Minibinder design against an actinomycete anti-sigma factor kinase

The surface covered by the binder ran from a helical face, where hydrophobic side chains sat beside acidic and basic ones, out to a loop rich in proline and leucine. It belonged to an anti-sigma regulatory factor (Ser/Thr protein kinase) from Actinomycetes, possibly a single domain of that protein. The binder had 64 residues in two helices. All structures and changes in binding described here were computed, not measured.

Target: MATVRDPVVVPGDVPSLELVTRYVLSVVDGLLTPPAVYRMRLAADEVATNIVTHGYAENDRTGVLEVDGGADGDRVWIRFRDSAPPFDPRDRCHAPDLAVPLARRPVGGLGLHLVFTMLDDFEYEREGDRNRNTLIMRRDPAR

Starting binder: MFDFLEFFSDDYDDLVKFVAEKLEELFDEMFEEATSPEEIDNVREYKPEFFSRILRKIERIARQ

The predicted pose of the binder on its target:
């Protein structure tokens, strides 16, 4: 039986990111090992940061960030929904253009690369007017 | 309770170590891909700034 809390909806802004990481802890604590809990929280913070900064602020938009999570078998997941323009992080996680000075670098490229090294899987889907991003880690193979 | 600060430092150190290893691998690849003095300078400047930003995130999470 999954230990899953009701979804949370927060403002899509930087101050609200602390609410996201606290919610993620409340979902995955006890479902993942302590090191994996830490990795999931950091990964979730990076993904949420990219939604808020790249998805909303860069596009001159405001919106909310809906977060939920749970477990299904050996997979523990955290899922974000946002109303920013379509943006699949898997298409944008490549190394940055080395000719671009620091002051002009796009938000999120290296951060998303780090995310993908910390997770076991990642899923993206466009649901009508919303992006859905699902972060996945496997827990111990129950044997 | 004096171990309280060491406990948070251990959690911080463990995550930082993991992340540092992954980022060092990435920046090594970026340095290998750099083909001009400008690219090398950009990577050299970017590395500490990016590491600082990630460390601050780790610290914030560790304090929750």
């Amino acid at each position: 039986m999954a230990t899953v809390r009701d979804p949370v909806v927060v403002p899509g802004d930087v101050p609200s990111l602390e609410l996201v990481t606290r919610y993620v802890l409340s979902v995955v604590d006890g479902l993942l090992t302590p090191p994996a809990v830490y990795r999931m929280r950091l990964a979730a913070d990076e993904v949420a940061t990219n939604i808020v900064t790249h998805g909303y602020a860069e596009n001159d938009r405001t919106g909310v960030l809906e977060v939920d999570g749970g477990a299904d078998g050996d997979r523990v997941w955290i899922r974000f929904r946002d109303s920013a323009p379509p943006f699949d992080p898997r298409d944008r996680c490549h190394a940055p253009d080395l000719a671009v000075p620091l002051a002009r670098r796009p938000v999120g490229g290296l951060g998303l690369h780090l995310v993908f090294t910390m997770l076991d899987d990642f899923e993206y889907e466009r649901e009508g007017d919303r992006n859905r991003n699902t972060l996945i880690m496997r827990r111990d193979p129950a044997r | 309770m004096f171990d309280f600060l060491e406990f948070f430092s251990d959690d911080y150190d463990d995550l930082v170590k993991f992340v540092a290893e992954k980022l060092e691998e990435l920046f090594d690849e970026m340095f290998e891909e750099a083909t001009s003095p400008e690219e090398i300078d950009n990577v050299r400047e970017y590395k500490p700034e990016f590491f600082s930003r990630i460390l601050r995130k780790i610290e914030r999470i560790a304090r929750q």

Each step edited the running best, initially the starting binder, and was judged against it.

1. For the Y12->K + L26->W variant, predicted affinity improved. On helix 1, L26 had rested against target L110 and H113; tryptophan kept both and extended to L114 and T117. K12 settled against target Y38, which the tyrosine had only grazed, and binder K22 reached target T117. The broad indole plausibly covered this hydrophobic patch better, though either edit could have contributed. Both were carried forward.

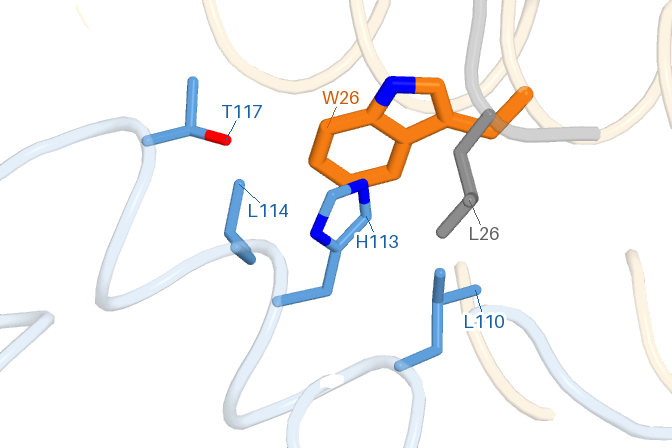
Binder L26->W beside target L110, H113, L114 and T117, with the old side chain gray, the new one orange and target residues blue. Throughout, dashed lines are the polar contacts of just the one model drawn; the discussion ignores those that don't recur across predictions.

2. The model suggested that K12->Q + I54->Q + A62->E left affinity far lower than before. Q12 lost hold of target Y38. On helix 2, Q54 still met target L114, but with a polar amide where a hydrocarbon had been. E62 gained a hydrogen bond to target Y38, which evidently could not offset the cost, perhaps that of burying polar groups. The edits were dropped.

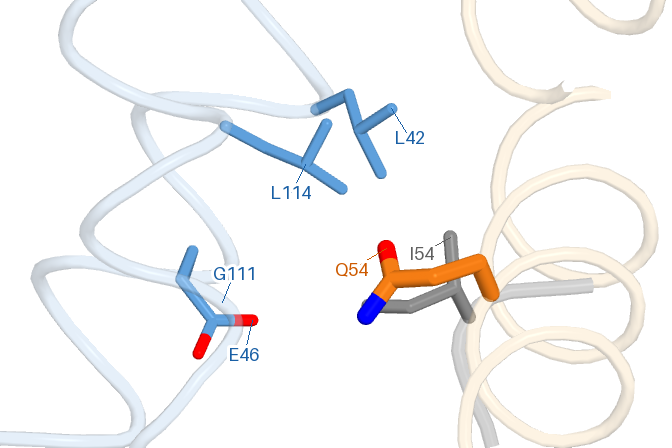
Binder I54->Q with target L42, E46, G111 and L114.

3. A34->Y + Y46->F + I61->T was probably a much worse binder, and it was discarded. The complex could not be modelled reliably, so only the old contacts offered clues. A34, in the connecting loop, had brushed target L98, Y46 had lain against target L102 and R105, and I61 had nestled among target T21, Y38, R41 and L42. Smaller, polar threonine might have filled that last site poorly.

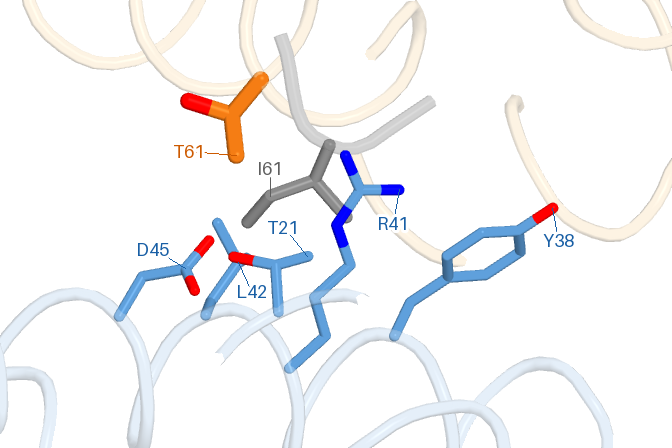
Binder I61->T with target T21, Y38, R41, L42 and D45.

4. Introducing E33->K + I58->V + I61->V was predicted to lower binding sharply, and the edits were not kept. The binder's placement was again uncertain. E33 had been marginal, near target L98, whereas both isoleucines had touched target L42. Valine is hydrophobic but a carbon shorter, so the pair may have left a gap there.

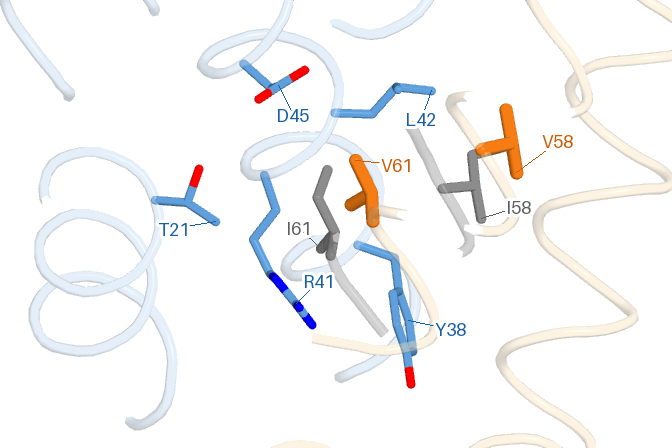
Binder I61->V and I58->V with target T21, Y38, R41, L42 and D45.

5. On a quick look, M30->F + F50->M + Q64->E seemed to hurt predicted binding badly, and it was set aside. No dependable complex emerged. M30 had contacted target P96 and L98, and F50 had covered target L110 and G111, so exchanging a flexible chain and a flat ring may have spoiled both fits. The terminal Q64 had hydrogen-bonded to target T21, R41 and the backbone of E18; glutamate would bring a like charge close to E18.

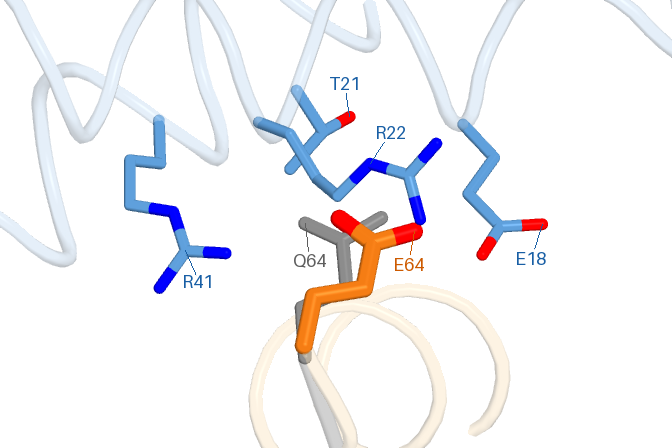
Binder Q64->E with target E18, T21, R22 and R41.

6. For the E45->M + K57->R + Q64->W variant, computed affinity declined steeply. M45 lost the contact with target L102. R57 preserved the lysine's salt bridges to target D45 and E46, but not its hydrogen bond to T49. W64 leaned on target E18 and T21 without the glutamine's hydrogen bonds. The loss of these polar links was a plausible cause, and the running best stood.

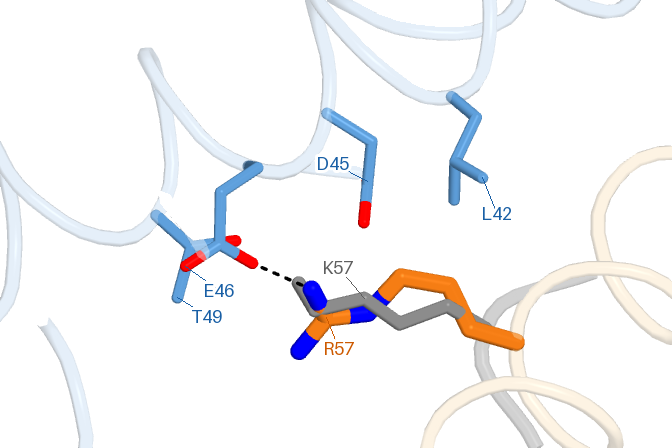
Binder K57->R with target L42, D45, E46 and T49.

7. The model put affinity far lower after E39->K + E45->L + F50->S, and none was retained. K39 kept target L98 and added A99, while L45 stayed against target L102. S50, however, scarcely reached target L110 and lost G111, and binder W26 came away from target L114 and T117. Removing the ring probably hollowed out the shared hydrophobic patch.

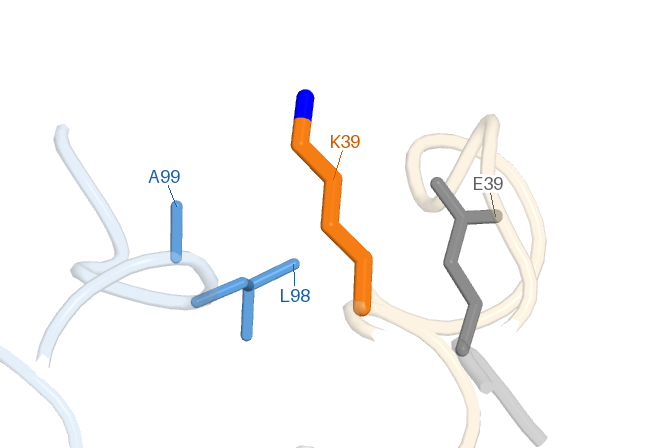
Binder E39->K with target L98 and A99.

8. K12->Y + E39->I + K57->H was likely a far weaker binder and went no further. Its position on the target was unresolved. Tyrosine 12 merely restored the starting residue near target Y38, and E39 had bordered target L98. Histidine, shorter than lysine and mostly uncharged, would be a poor partner for target D45 and E46, which made it a reasonable suspect.

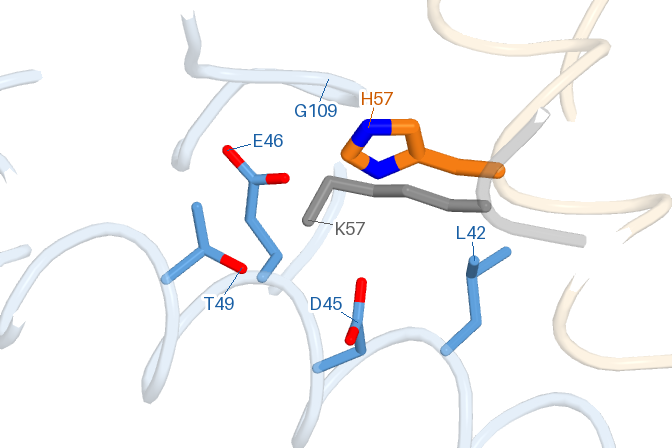
Binder K57->H with target L42, D45, E46, T49 and G109.

9. Introducing D11->S + E49->D + I61->T was expected to reduce binding greatly, so the running best stayed. No trustworthy arrangement was found. D11 had sat against target P34, P35 and Y38, and E49 against target L102. Every variant that shrank binder I61 had now lost a defined binding mode, suggesting that its bulk mattered, although other edits always accompanied it.

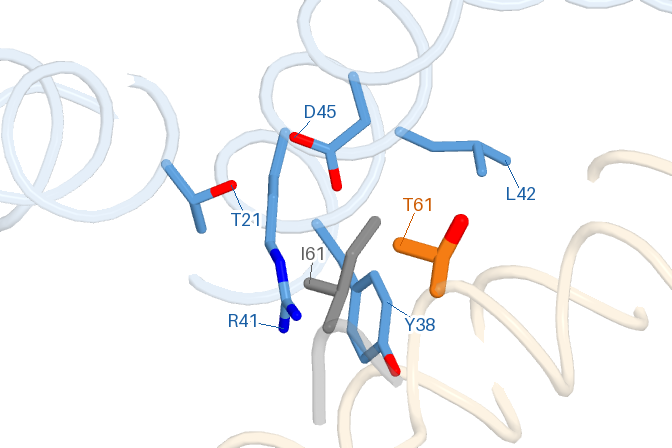
Binder I61->T with target T21, Y38, R41, L42 and D45.

10. At first pass, L5->E + D11->A + E24->D seemed to help predicted binding. Positions 5 and 24 had no lasting contact with the target before or after. A11 touched target P34, P35 and Y38 as the aspartate had, but without holding a charge against their rings, a likely benefit that was not isolated. Binder F7 gained target P34 and binder Y46 gained target L110, while hydrogen bonds from I61 to target R41 and from Q64 to target E18 disappeared. All three edits joined the running best.

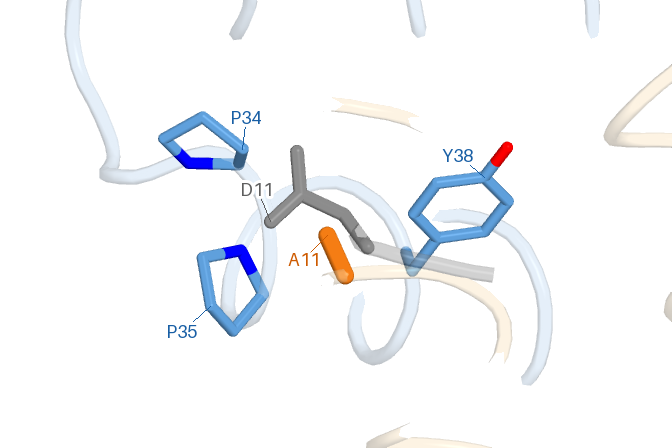
Binder D11->A with target P34, P35 and Y38.

11. For the F50->R + A62->F variant, modelled affinity fell a long way. R50 kept target L110 but lost G111, putting a charge into a nonpolar patch. F62 still met target Y38, yet binder F7 and A11 lost target P34, as though the larger ring had nudged helix 1 aside. Binder W26 also lost target L114. Neither edit was adopted.

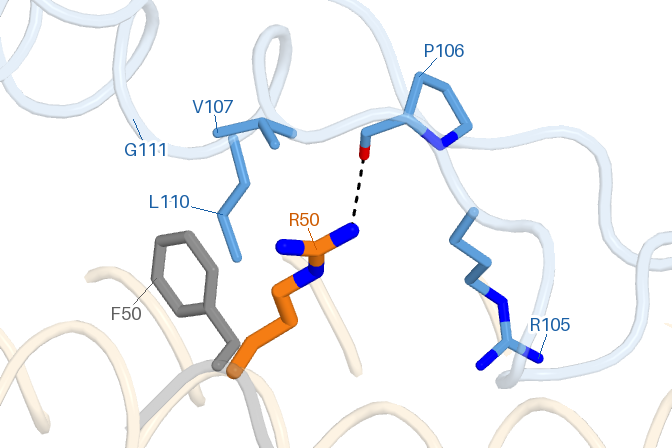
Binder F50->R with target R105, P106, V107, L110 and G111.

12. The model indicated that F50->A + R60->N left affinity far below that of the running best, which was retained. A50 hardly reached target L110, and N60 gave up the salt bridge to target D45. As with serine at position 50, binder W26 lost target L114 and T117, hinting that the phenylalanine helped seat the tryptophan. The missing charge pair could have added to the damage.

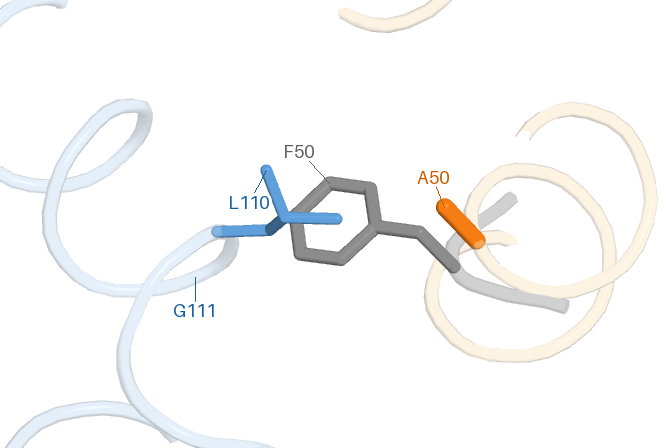
Binder F50->A with target L110 and G111.

13. V19->T + Y46->S + K57->R was probably a much poorer binder and was rejected. T19 remained against target L114, though with a hydroxyl replacing a methyl. R57 kept the salt bridges and, this time, the hydrogen bond to target T49. The conspicuous loss was at position 46: tyrosine had spanned target P96, L102, R105 and L110, whereas serine only skimmed L102, presumably leaving the loop unsupported.

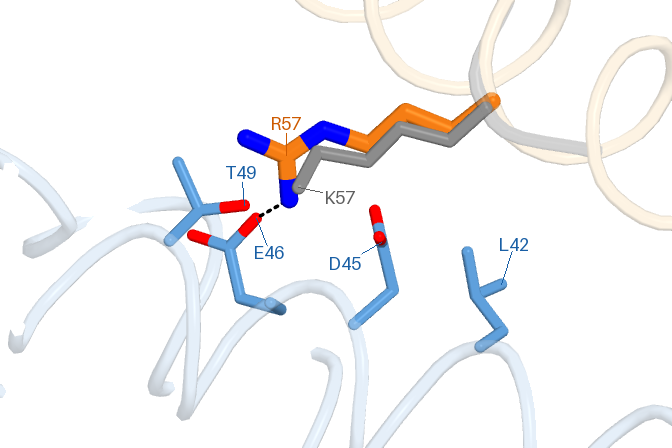
Binder K57->R with target L42, D45, E46 and T49.

14. Introducing Y46->E + K57->H + Q64->Y was predicted to weaken binding greatly, and nothing was carried forward. The new glutamate formed a salt bridge with target R105 and kept L102, but lost P96 and L110. H57 offered target D45 and E46 hydrogen bonds in place of salt bridges. Y64 hydrogen-bonded to target E18 instead of T21 and R41. The new polar contacts apparently could not replace the ring and the positive charge.

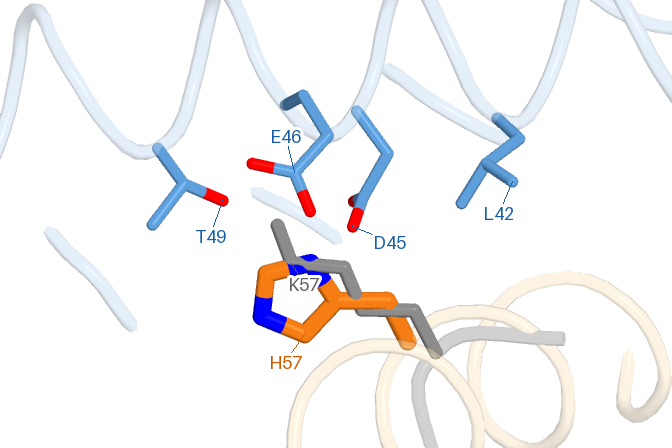
Binder K57->H with target L42, D45, E46 and T49.

15. In brief, F8->W + N42->R + Q64->P seemed to hurt predicted binding, and it was left behind. W8 kept target P34 and added Y38. N42 had hydrogen-bonded to the backbone of target L98 and A99, but arginine held only L98. P64 disengaged from the target. The lost hydrogen bonds may have outweighed the extra aromatic contact.

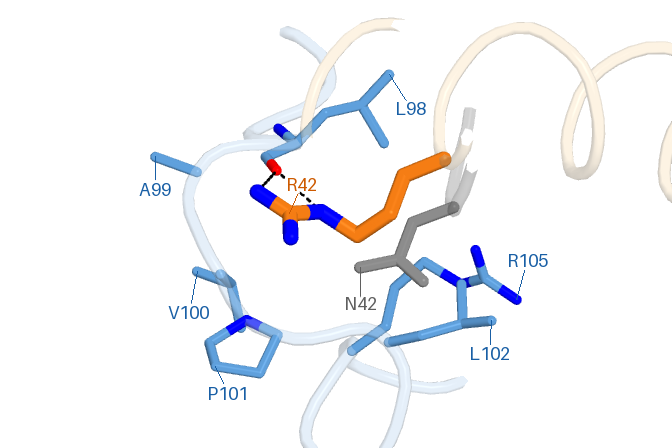
Binder N42->R with target L98, A99, V100, P101, L102 and R105.

16. For the E39->D + A62->S variant, predicted affinity held roughly steady. D39 kept target L98 but lost A99, as did binder N42, while S62 remained against target Y38. These conservative changes near the ends of the interface appeared tolerable but brought no clear gain, so the running best was unchanged.

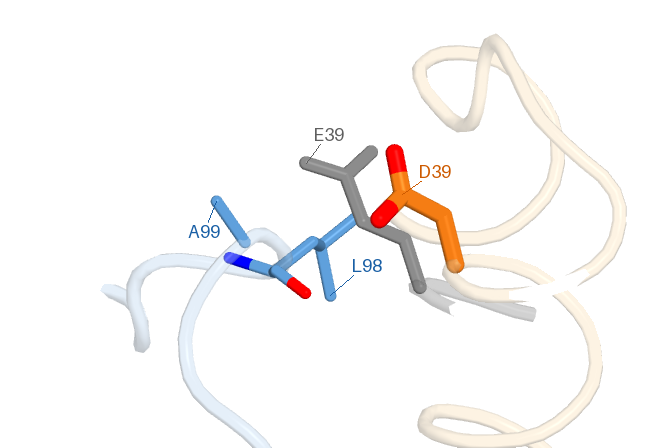
Binder E39->D with target L98 and A99.

17. The model suggested that M30->Q + A62->V left affinity much lower, and both were dropped. Methionine had bridged target P96, L98 and L110; the more polar glutamine retained only L98. V62 still touched target Y38, but binder F7 lost target P34, as it had with phenylalanine at 62. Poorer loop coverage, crowding or both could have been responsible.

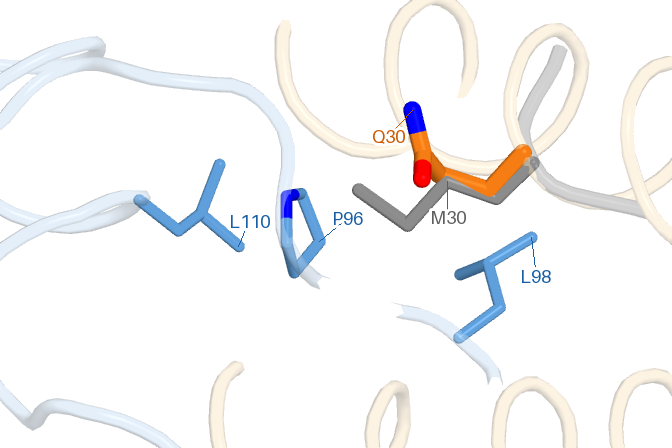
Binder M30->Q with target P96, L98 and L110.

The overall best came from step 10 and carried L5->E + D11->A + Y12->K + E24->D + L26->W. It was predicted to bind far better than the starting design, with a confidently modelled interface.

Final binder: MFDFEEFFSDAKDDLVKFVAEKLDEWFDEMFEEATSPEEIDNVREYKPEFFSRILRKIERIARQ

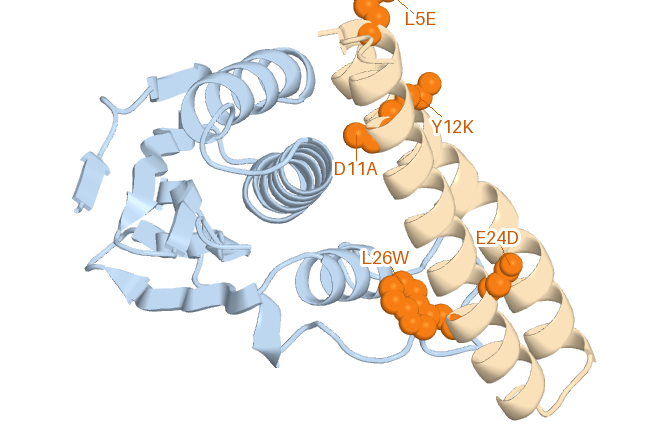
The whole final complex, with the target pale blue, the binder pale orange and side chains that differ from the start as orange spheres.

Because edits always came in groups, preferences at single positions remained inferences. The predictions favored a continuous hydrophobic surface: binder W26 and F50 over the patch around target L110, V19 and I54 against target L114, and M30 and Y46 against the loop around target P96. They also favored full-sized isoleucines at binder 58 and 61 beside target L42, with alanine at 11 and a small residue at 62 near target Y38.

Among polar contacts, they favored binder K57 and R60 at the acidic patch of target D45 and E46, N42 bonding to the target loop's backbone, and Q64 bonding to target T21 and R41. The changes to avoid, on these predictions, were shrinking binder 46, 50 or 61, placing polar groups in the hydrophobic surface, adding bulk at 62 and removing the positive charge at 57.